# Minibinder variants against an Actinomycetota methyltransferase domain-containing protein

The target was a methyltransferase domain-containing protein from Actinomycetota.

Target sequence: MSVPLQGAAGSQSCPPDWLALREPADSDARSTALAEALSDALPPGPLLVRDLGCGTGSMARWLAPRLAAPPGDRPGRPDQPSRPDQHWMLHDRDADLLRHAVAGLPDGVTGAAAPGDLTALDAAALAGTSLVTASALLDMLTAEEIDRLAEACTRAGVPALLTLSVSGRVCFDPPDPLDGEFAAAFDDHQRRETGGRRLLGPDAATVAAEALRRRGALVRTADAPWRLGPDRPDLLREWLAGWLDAACAQRPELHAAAGPYRDRRHREIAAGALAVTVGHTDLLALPG

Starting binder sequence: MLEVEVERIEGSRVFFWLGGELYIYKMTPKHREIYRRLGEERFRKVIKRILNRFARVFAEIME

The two are predicted to dock like this:
């Protein structure tokens, strides 16, 4: 079972290869300030974390060390962690991604694969859960699905850290006259109806924040942009390919311009001359 | 109270049963060192004790 096909995330390669390629940029972009605020708000004792749409498990690799307490005052106790024990339930529909996620668990945690449809979670399913996480997921959900997630978390009294939702902002250096047309088509593609579901795309973080706040959650957001420069030419190429493919799928009349545009951008990438900022938003919801 | 049953150890990963479900614990470097010193038979007893501590979080969900 594959992840939904949207934007650069699933357009060019097997999801594991794409997820591995993007993971360093994801890690650099995620808000450490929100992770710190989360860590300060979590209860003492063992943590049960549910990672929704976990993919290859990059959220667990990024967040679990950050939830670990600083080294404790009790040296010589190797079987006693300096932070509460962590158990990670890794939710995804794709069995192959789950195999990768389990294999890549961070040191010192337990985890298990939870195959299934994450849109079926409710407050009862979150009983005993300390934290819900999701990374690069919300923009592929509908307003109804986000509303159900907000209700489940708030009724269960469970904090949520929801990272790397696209924001619809892409900035190129150098600019090209066609940037705006491809960006607009891409954003429209991210909002299209597919399989009877109207995806939120760049509206997702705003819709989620409103749904959570209406239910009494304390919501903070932070900018979490990818900053892609000469140090990441493979990610730039893969992102650009998926971005253009999605734009052309939305507006087929752009196909004639896409080839020359791609050629110009590829020359810039090869010369080390292209920098792209891809906007993302991180969201932290704490119970009110 | 559910108890952990260690199934197998592969590299740095300990596979164990709790409440009929299979879980994985990723060993820290310190636990890997203990494993090397004790050998698998003795280490299974040590790691079972450690993993039963983790099991408290799952007891309410997996019963």

All structures and binding outcomes described here were predicted by computation, and none was measured.

## Binder strand 2 and the loop after strand 3

Candidate 1 carried F16L, in strand 2 of the binder. The starting design, which served as the first template, could not be placed reliably on the target, so F16 had no assignable contacts. The candidate ranked lower. Its placement was also uncertain, leaving no structural explanation for the cost of exchanging the ring for leucine.

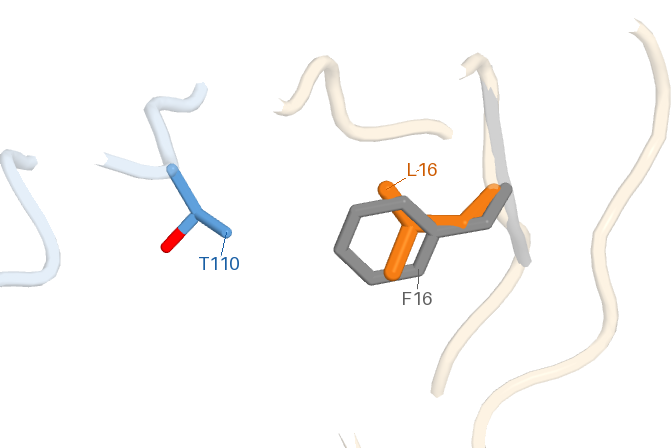
F16L is shown near target T110, with the old side chain in gray, the new one in orange and the target in blue. Only one of the repeated predictions is pictured each time, with dashes for its possible hydrogen bonds; a bond that most other predictions lack is treated as absent in the text.

Candidate 2 introduced M27S at a loop position whose partners were likewise unknown. Predicted affinity was essentially unchanged. The small polar residue brought no defined binding mode, and the template kept M27.

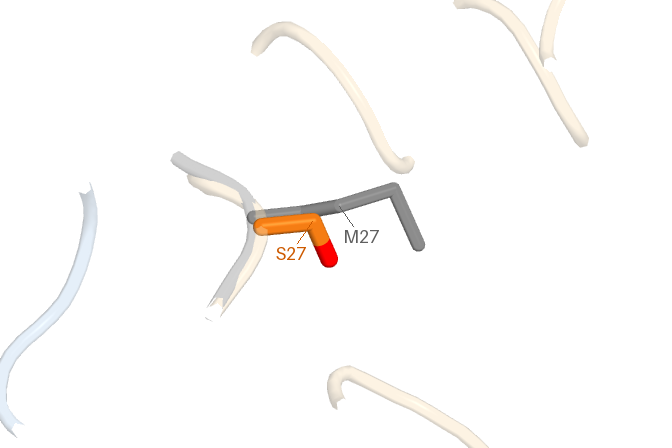
M27S is shown, with no target residue near enough to draw.

## Binder helix 2 and strand 3

In candidate 3, F54S replaced a helix 2 phenylalanine that had no assignable contacts. The predicted effect was positive, and this became the template. The binder now adopted a defined position, with S54 against target P84. The bulky ring may have obstructed this approach, or serine may have offered a useful polar group.

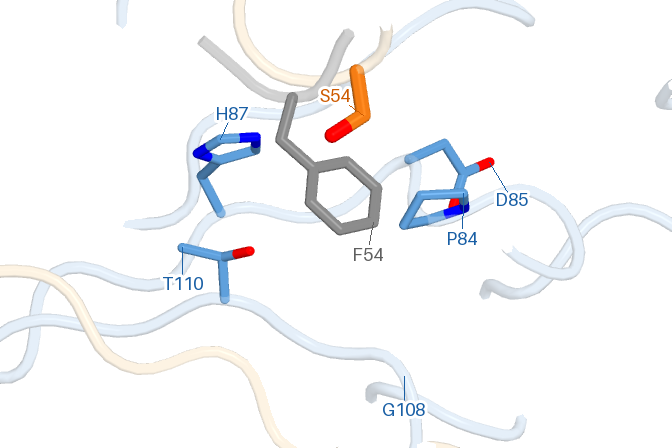
F54S is shown with target P84, D85, H87, G108 and T110.

Candidate 4 carried F58V, one helical turn further along, where F58 lay against target P46, L47, L48 and H87. It was inferior by the score and was set aside. V58 reached only target H87, although binder S54 gained contact with target D85. In this template, valine was probably too short to replace the ring's broad nonpolar contact.

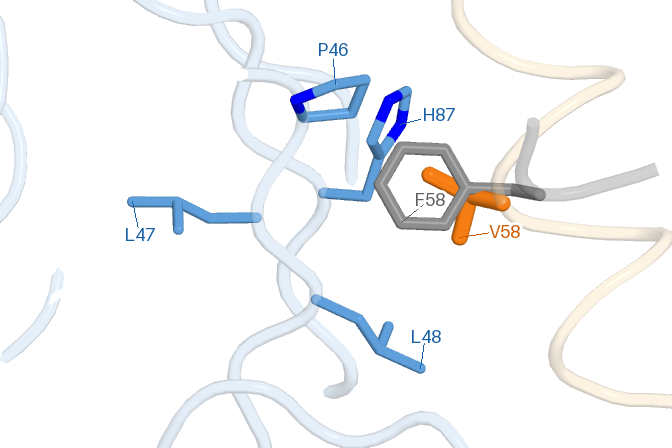
F58V is shown with target P46, L47, L48 and H87.

Candidate 5 introduced Y25Q in strand 3, where the tyrosine rested on target G108 and V109. Predicted affinity was far lower, and Y25 was retained. The variant could no longer be positioned with confidence. Glycine leaves a strand's backbone accessible to a flat ring, and flexible, polar glutamine may have covered that surface poorly.

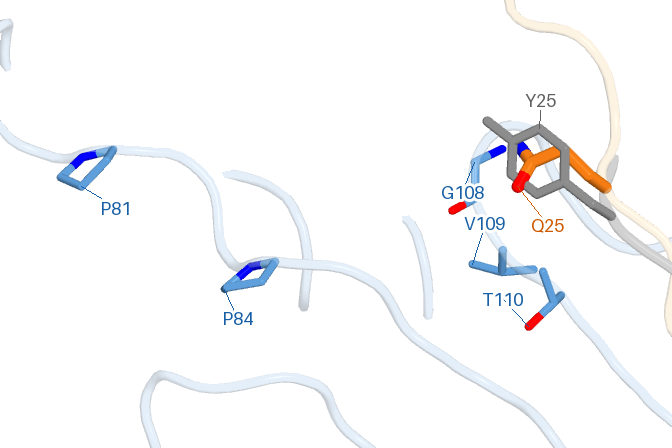
Y25Q is shown with target P81, P84, G108, V109 and T110.

Candidate 6 tested F58H, again altering the ring that touched target P46, L47, L48 and H87. It ranked far lower and was not adopted. No dependable binding mode remained. Histidine is aromatic but more polar than phenylalanine, which suggested that this largely nonpolar patch needed a hydrophobic partner more than it needed a ring.

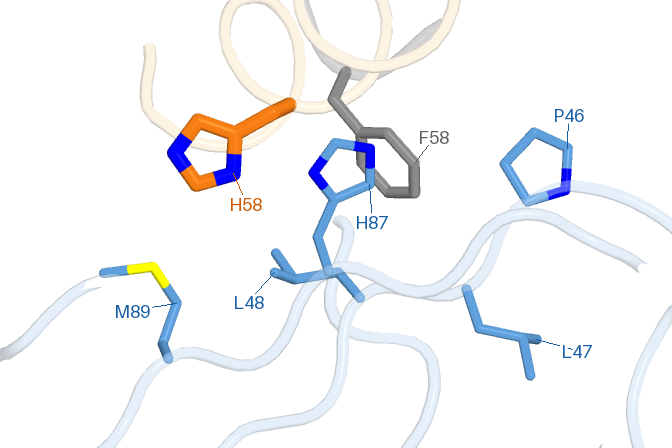
F58H is shown with target P46, L47, L48, H87 and M89.

Candidate 7 combined Y23V and I24L in strand 3. Y23 had contacted target T110 and A112, while I24 touched target V102 and L105 and formed a backbone hydrogen bond with target G111. The predicted effect was negative, and neither mutation was kept. L24 preserved the contacts of isoleucine, and binder Y25 gained target T110, but V23 only grazed target H87, T110 and G111. Loss of the ring was the likelier cause, though the mutations were not tested separately.

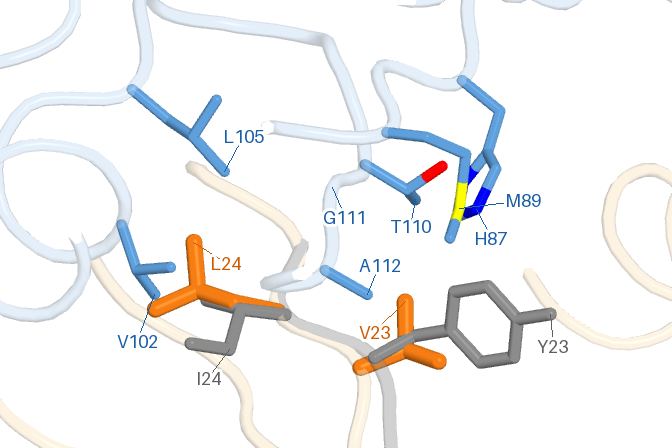
Y23V and I24L are shown with target H87, M89, V102, L105 and T110 to A112.

In candidate 8, S54A removed the hydroxyl from the helix 2 serine beside target P84. The variant was far inferior by the score, so S54 stayed. With alanine, as with phenylalanine, the binder had no settled position. Small size was therefore insufficient, and the hydroxyl probably mattered, although the contact with target P84 did not reveal how.

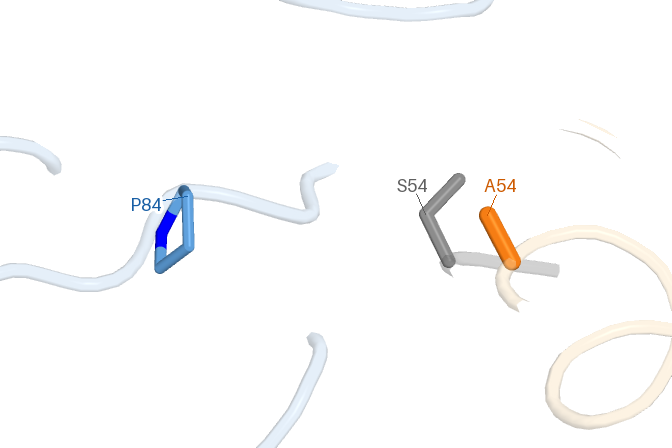
S54A is shown beside target P84.

Candidate 9 carried Y23W, enlarging the strand 3 ring that lay on target T110 and A112. Predicted affinity was higher, and the mutation entered the template. W23 kept both contacts and added target H87, M89 and G111. The broader indole spanned two target strands, plausibly burying more of the sheet's surface.

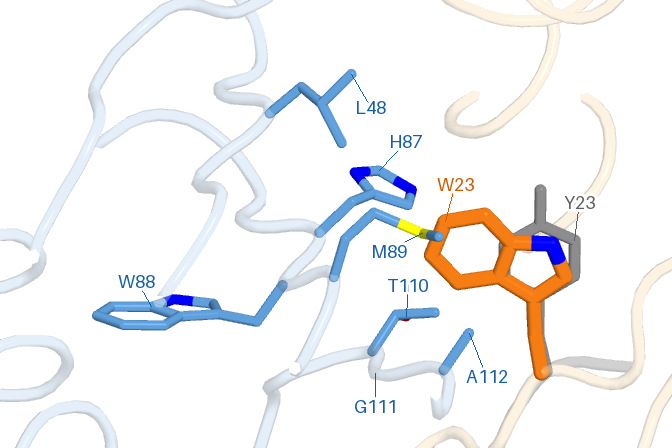
Y23W is shown with target L48, H87 to M89 and T110 to A112.

Candidate 10 introduced W23T, replacing the indole that covered target H87, M89, T110, G111 and A112. It ranked lower, and tryptophan was retained. T23 lost target M89 and made only glancing contact with the others. Binder Y25 gained target T110, and binder F58 gained target D85 and Q86, apparently without compensating. As with valine, a short branched side chain seemed unable to fill this site.

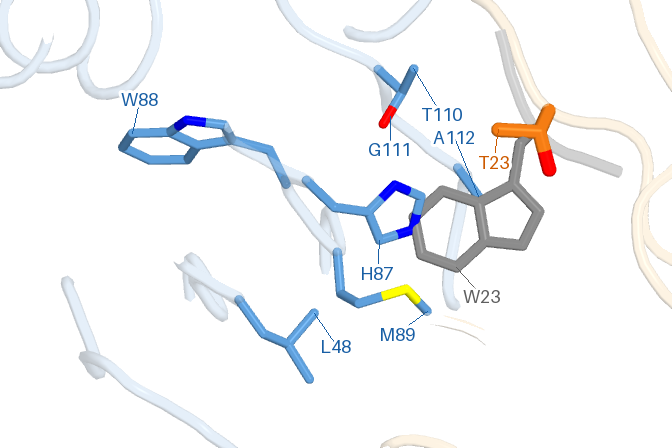
W23T is shown with target L48, H87 to M89 and T110 to A112.

Candidate 11 placed A59K in helix 2, where alanine made no persistent contact with the target. The predicted effect was neutral, and the template stood. K59 also had no lasting partner, although binder S54 picked up target D85. The position probably lay outside the interface, where added length and charge mattered little.

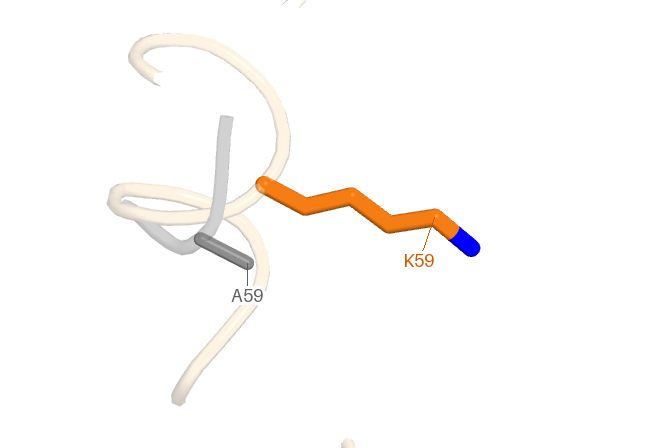
A59K is shown, with no target residue within drawing range.

## The binder sheet and target residues 102 to 111

Candidate 12 paired R13V in strand 2 with K26R in strand 3. R13 had brushed target A103. K26 had lain along target L105, P106 and D107, forming a salt bridge with D107 and backbone hydrogen bonds with target G108 and V109. The pair was inferior by the score and was dropped.

V13 had no stable contact. R26 kept the backbone pairing, still touched target P106 and D107, and formed hydrogen bonds to the backbone of target A103 and L105, but the salt bridge was gone. Arginine may have held its charge in a less useful place, though the loss at position 13 could also have contributed.

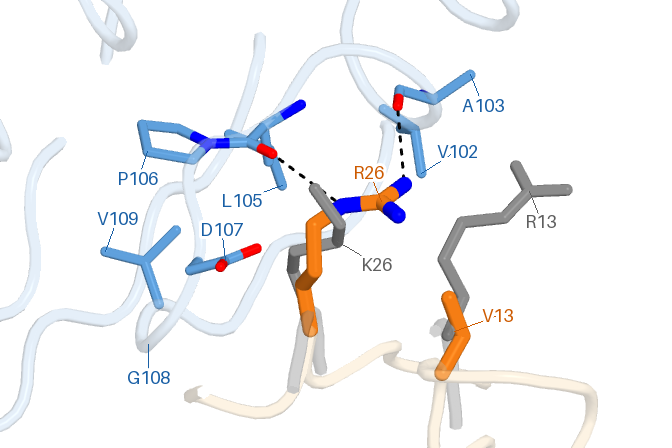
R13V and K26R are shown with target V102, A103 and L105 to V109.

Candidate 13 combined K26W with F58T, replacing both the lysine paired with target D107 and the phenylalanine that now touched target L48 and H87. Predicted affinity was far lower, and neither mutation was carried forward. No reliable complex emerged. Removing the charge, adding bulk beside the target loop or making position 58 polar could each have been responsible.

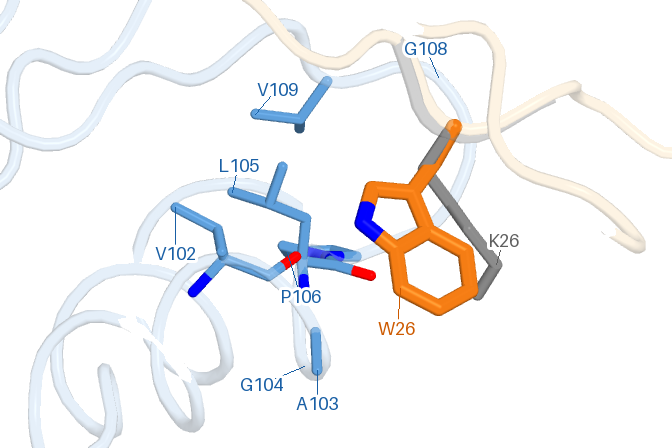
K26W is overlaid on the template's pose, with target V102 to P106, G108 and V109.

Candidate 14 carried Y25T, at the strand 3 tyrosine that rested on target G108 in this template. The predicted effect was strongly negative, and Y25 remained. Like glutamine, threonine left the binder's placement unresolved, supporting the inference that the ring helped seat this strand despite its few contacts.

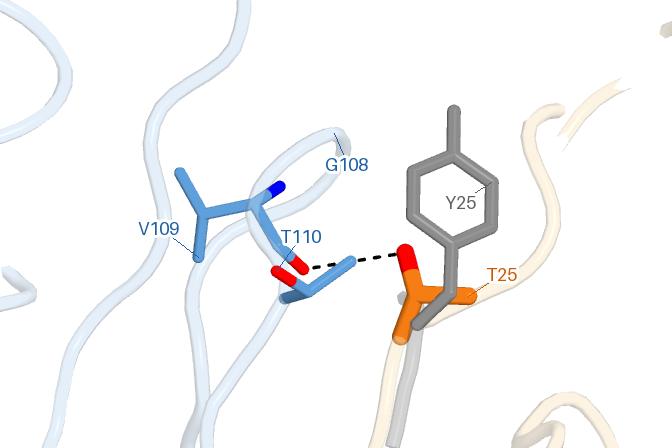
Y25T is shown with target G108, V109 and T110.

## The target strands bearing H87 and G111

Candidate 15 joined I24V in strand 3 with A55M in helix 2. I24 had touched target V102 and L105 and paired with the backbone of target G111, whereas A55 had no consistent partner. The candidate ranked far higher and became the template.

V24 preserved the interactions of isoleucine, and M55 reached target H87. Binder Y25 also gained target T110, and binder S54 formed a backbone hydrogen bond to target H87. The long, flexible methionine may have filled a gap between helix and target, but valine could also have adjusted the strand's fit, so the gain could be assigned only to the pair.

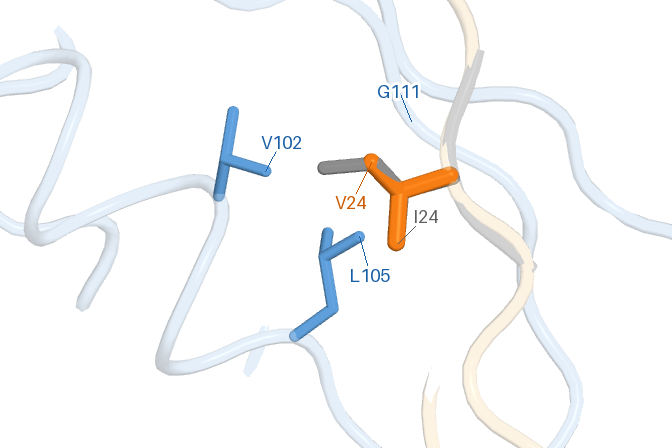
I24V is shown with target V102, L105 and G111.

Candidate 16 introduced F58V into this template, in which F58 contacted target L48 and H87. It was superior by the score and was adopted. V58 touched only target H87, just as in candidate 4, where the same mutation had ranked lower, so its own contacts did not explain the reversal. With binder W23 and M55 now also against target H87, a smaller neighbor may have eased crowding.

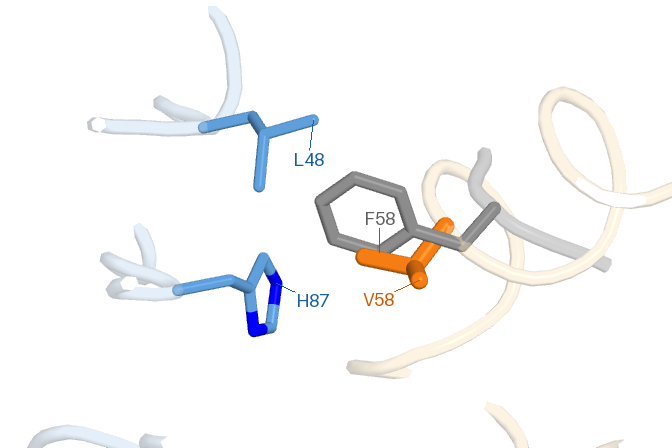
F58V is shown with target L48 and H87.

## The assembled interface

Candidate 16 was the best design overall. It carried Y23W, I24V, F54S, A55M and F58V, ranked far higher than the starting design and had a confidently predicted interface.

Final binder sequence: MLEVEVERIEGSRVFFWLGGELWVYKMTPKHREIYRRLGEERFRKVIKRILNRSMRVVAEIME

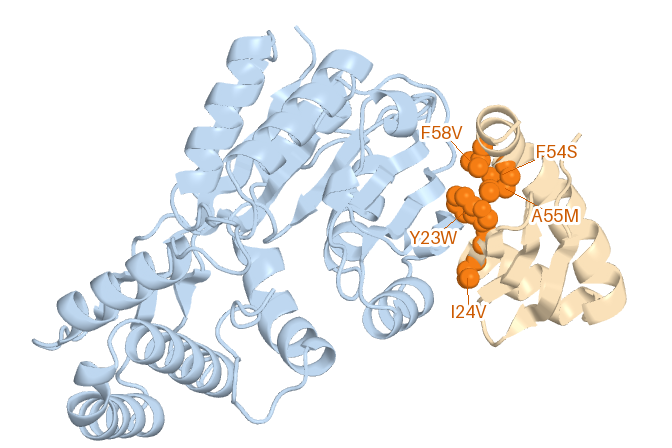
The final complex is shown with the target in pale blue, the binder in pale orange and the side chains that differ from the start as orange spheres.

The predictions favored a binder strand paired with the target backbone, through V24 to target G111 and through K26 to target G108 and V109. Along this strand, they favored a broad tryptophan at position 23, spanning target H87, M89 and T110 to A112, and a tyrosine at 25 over target G108 to T110. Position 24 suited a branched hydrophobic residue against target V102 and L105, and position 26 a lysine able to pair with target D107. From strand 2, binder R13 and F16 added contacts with target A103 and T110, respectively.

In helix 2, the predictions favored serine at 54, which in the final model formed a hydrogen bond to target D85 and a backbone hydrogen bond to target H87. The best design also placed methionine at 55 against target H87 and T110, while binder V57 touched target P46 and binder I61 touched target G128. Position 58 suited a hydrophobic residue whose preferred size depended on context: phenylalanine before W23, V24 and M55 were present, and valine afterward.

The predictions disfavored removing the rings at binder positions 16, 23 and 25, losing the hydroxyl at 54 and placing a polar residue at 58. Replacing binder K26 also appeared unfavorable, although that evidence came only from paired mutations.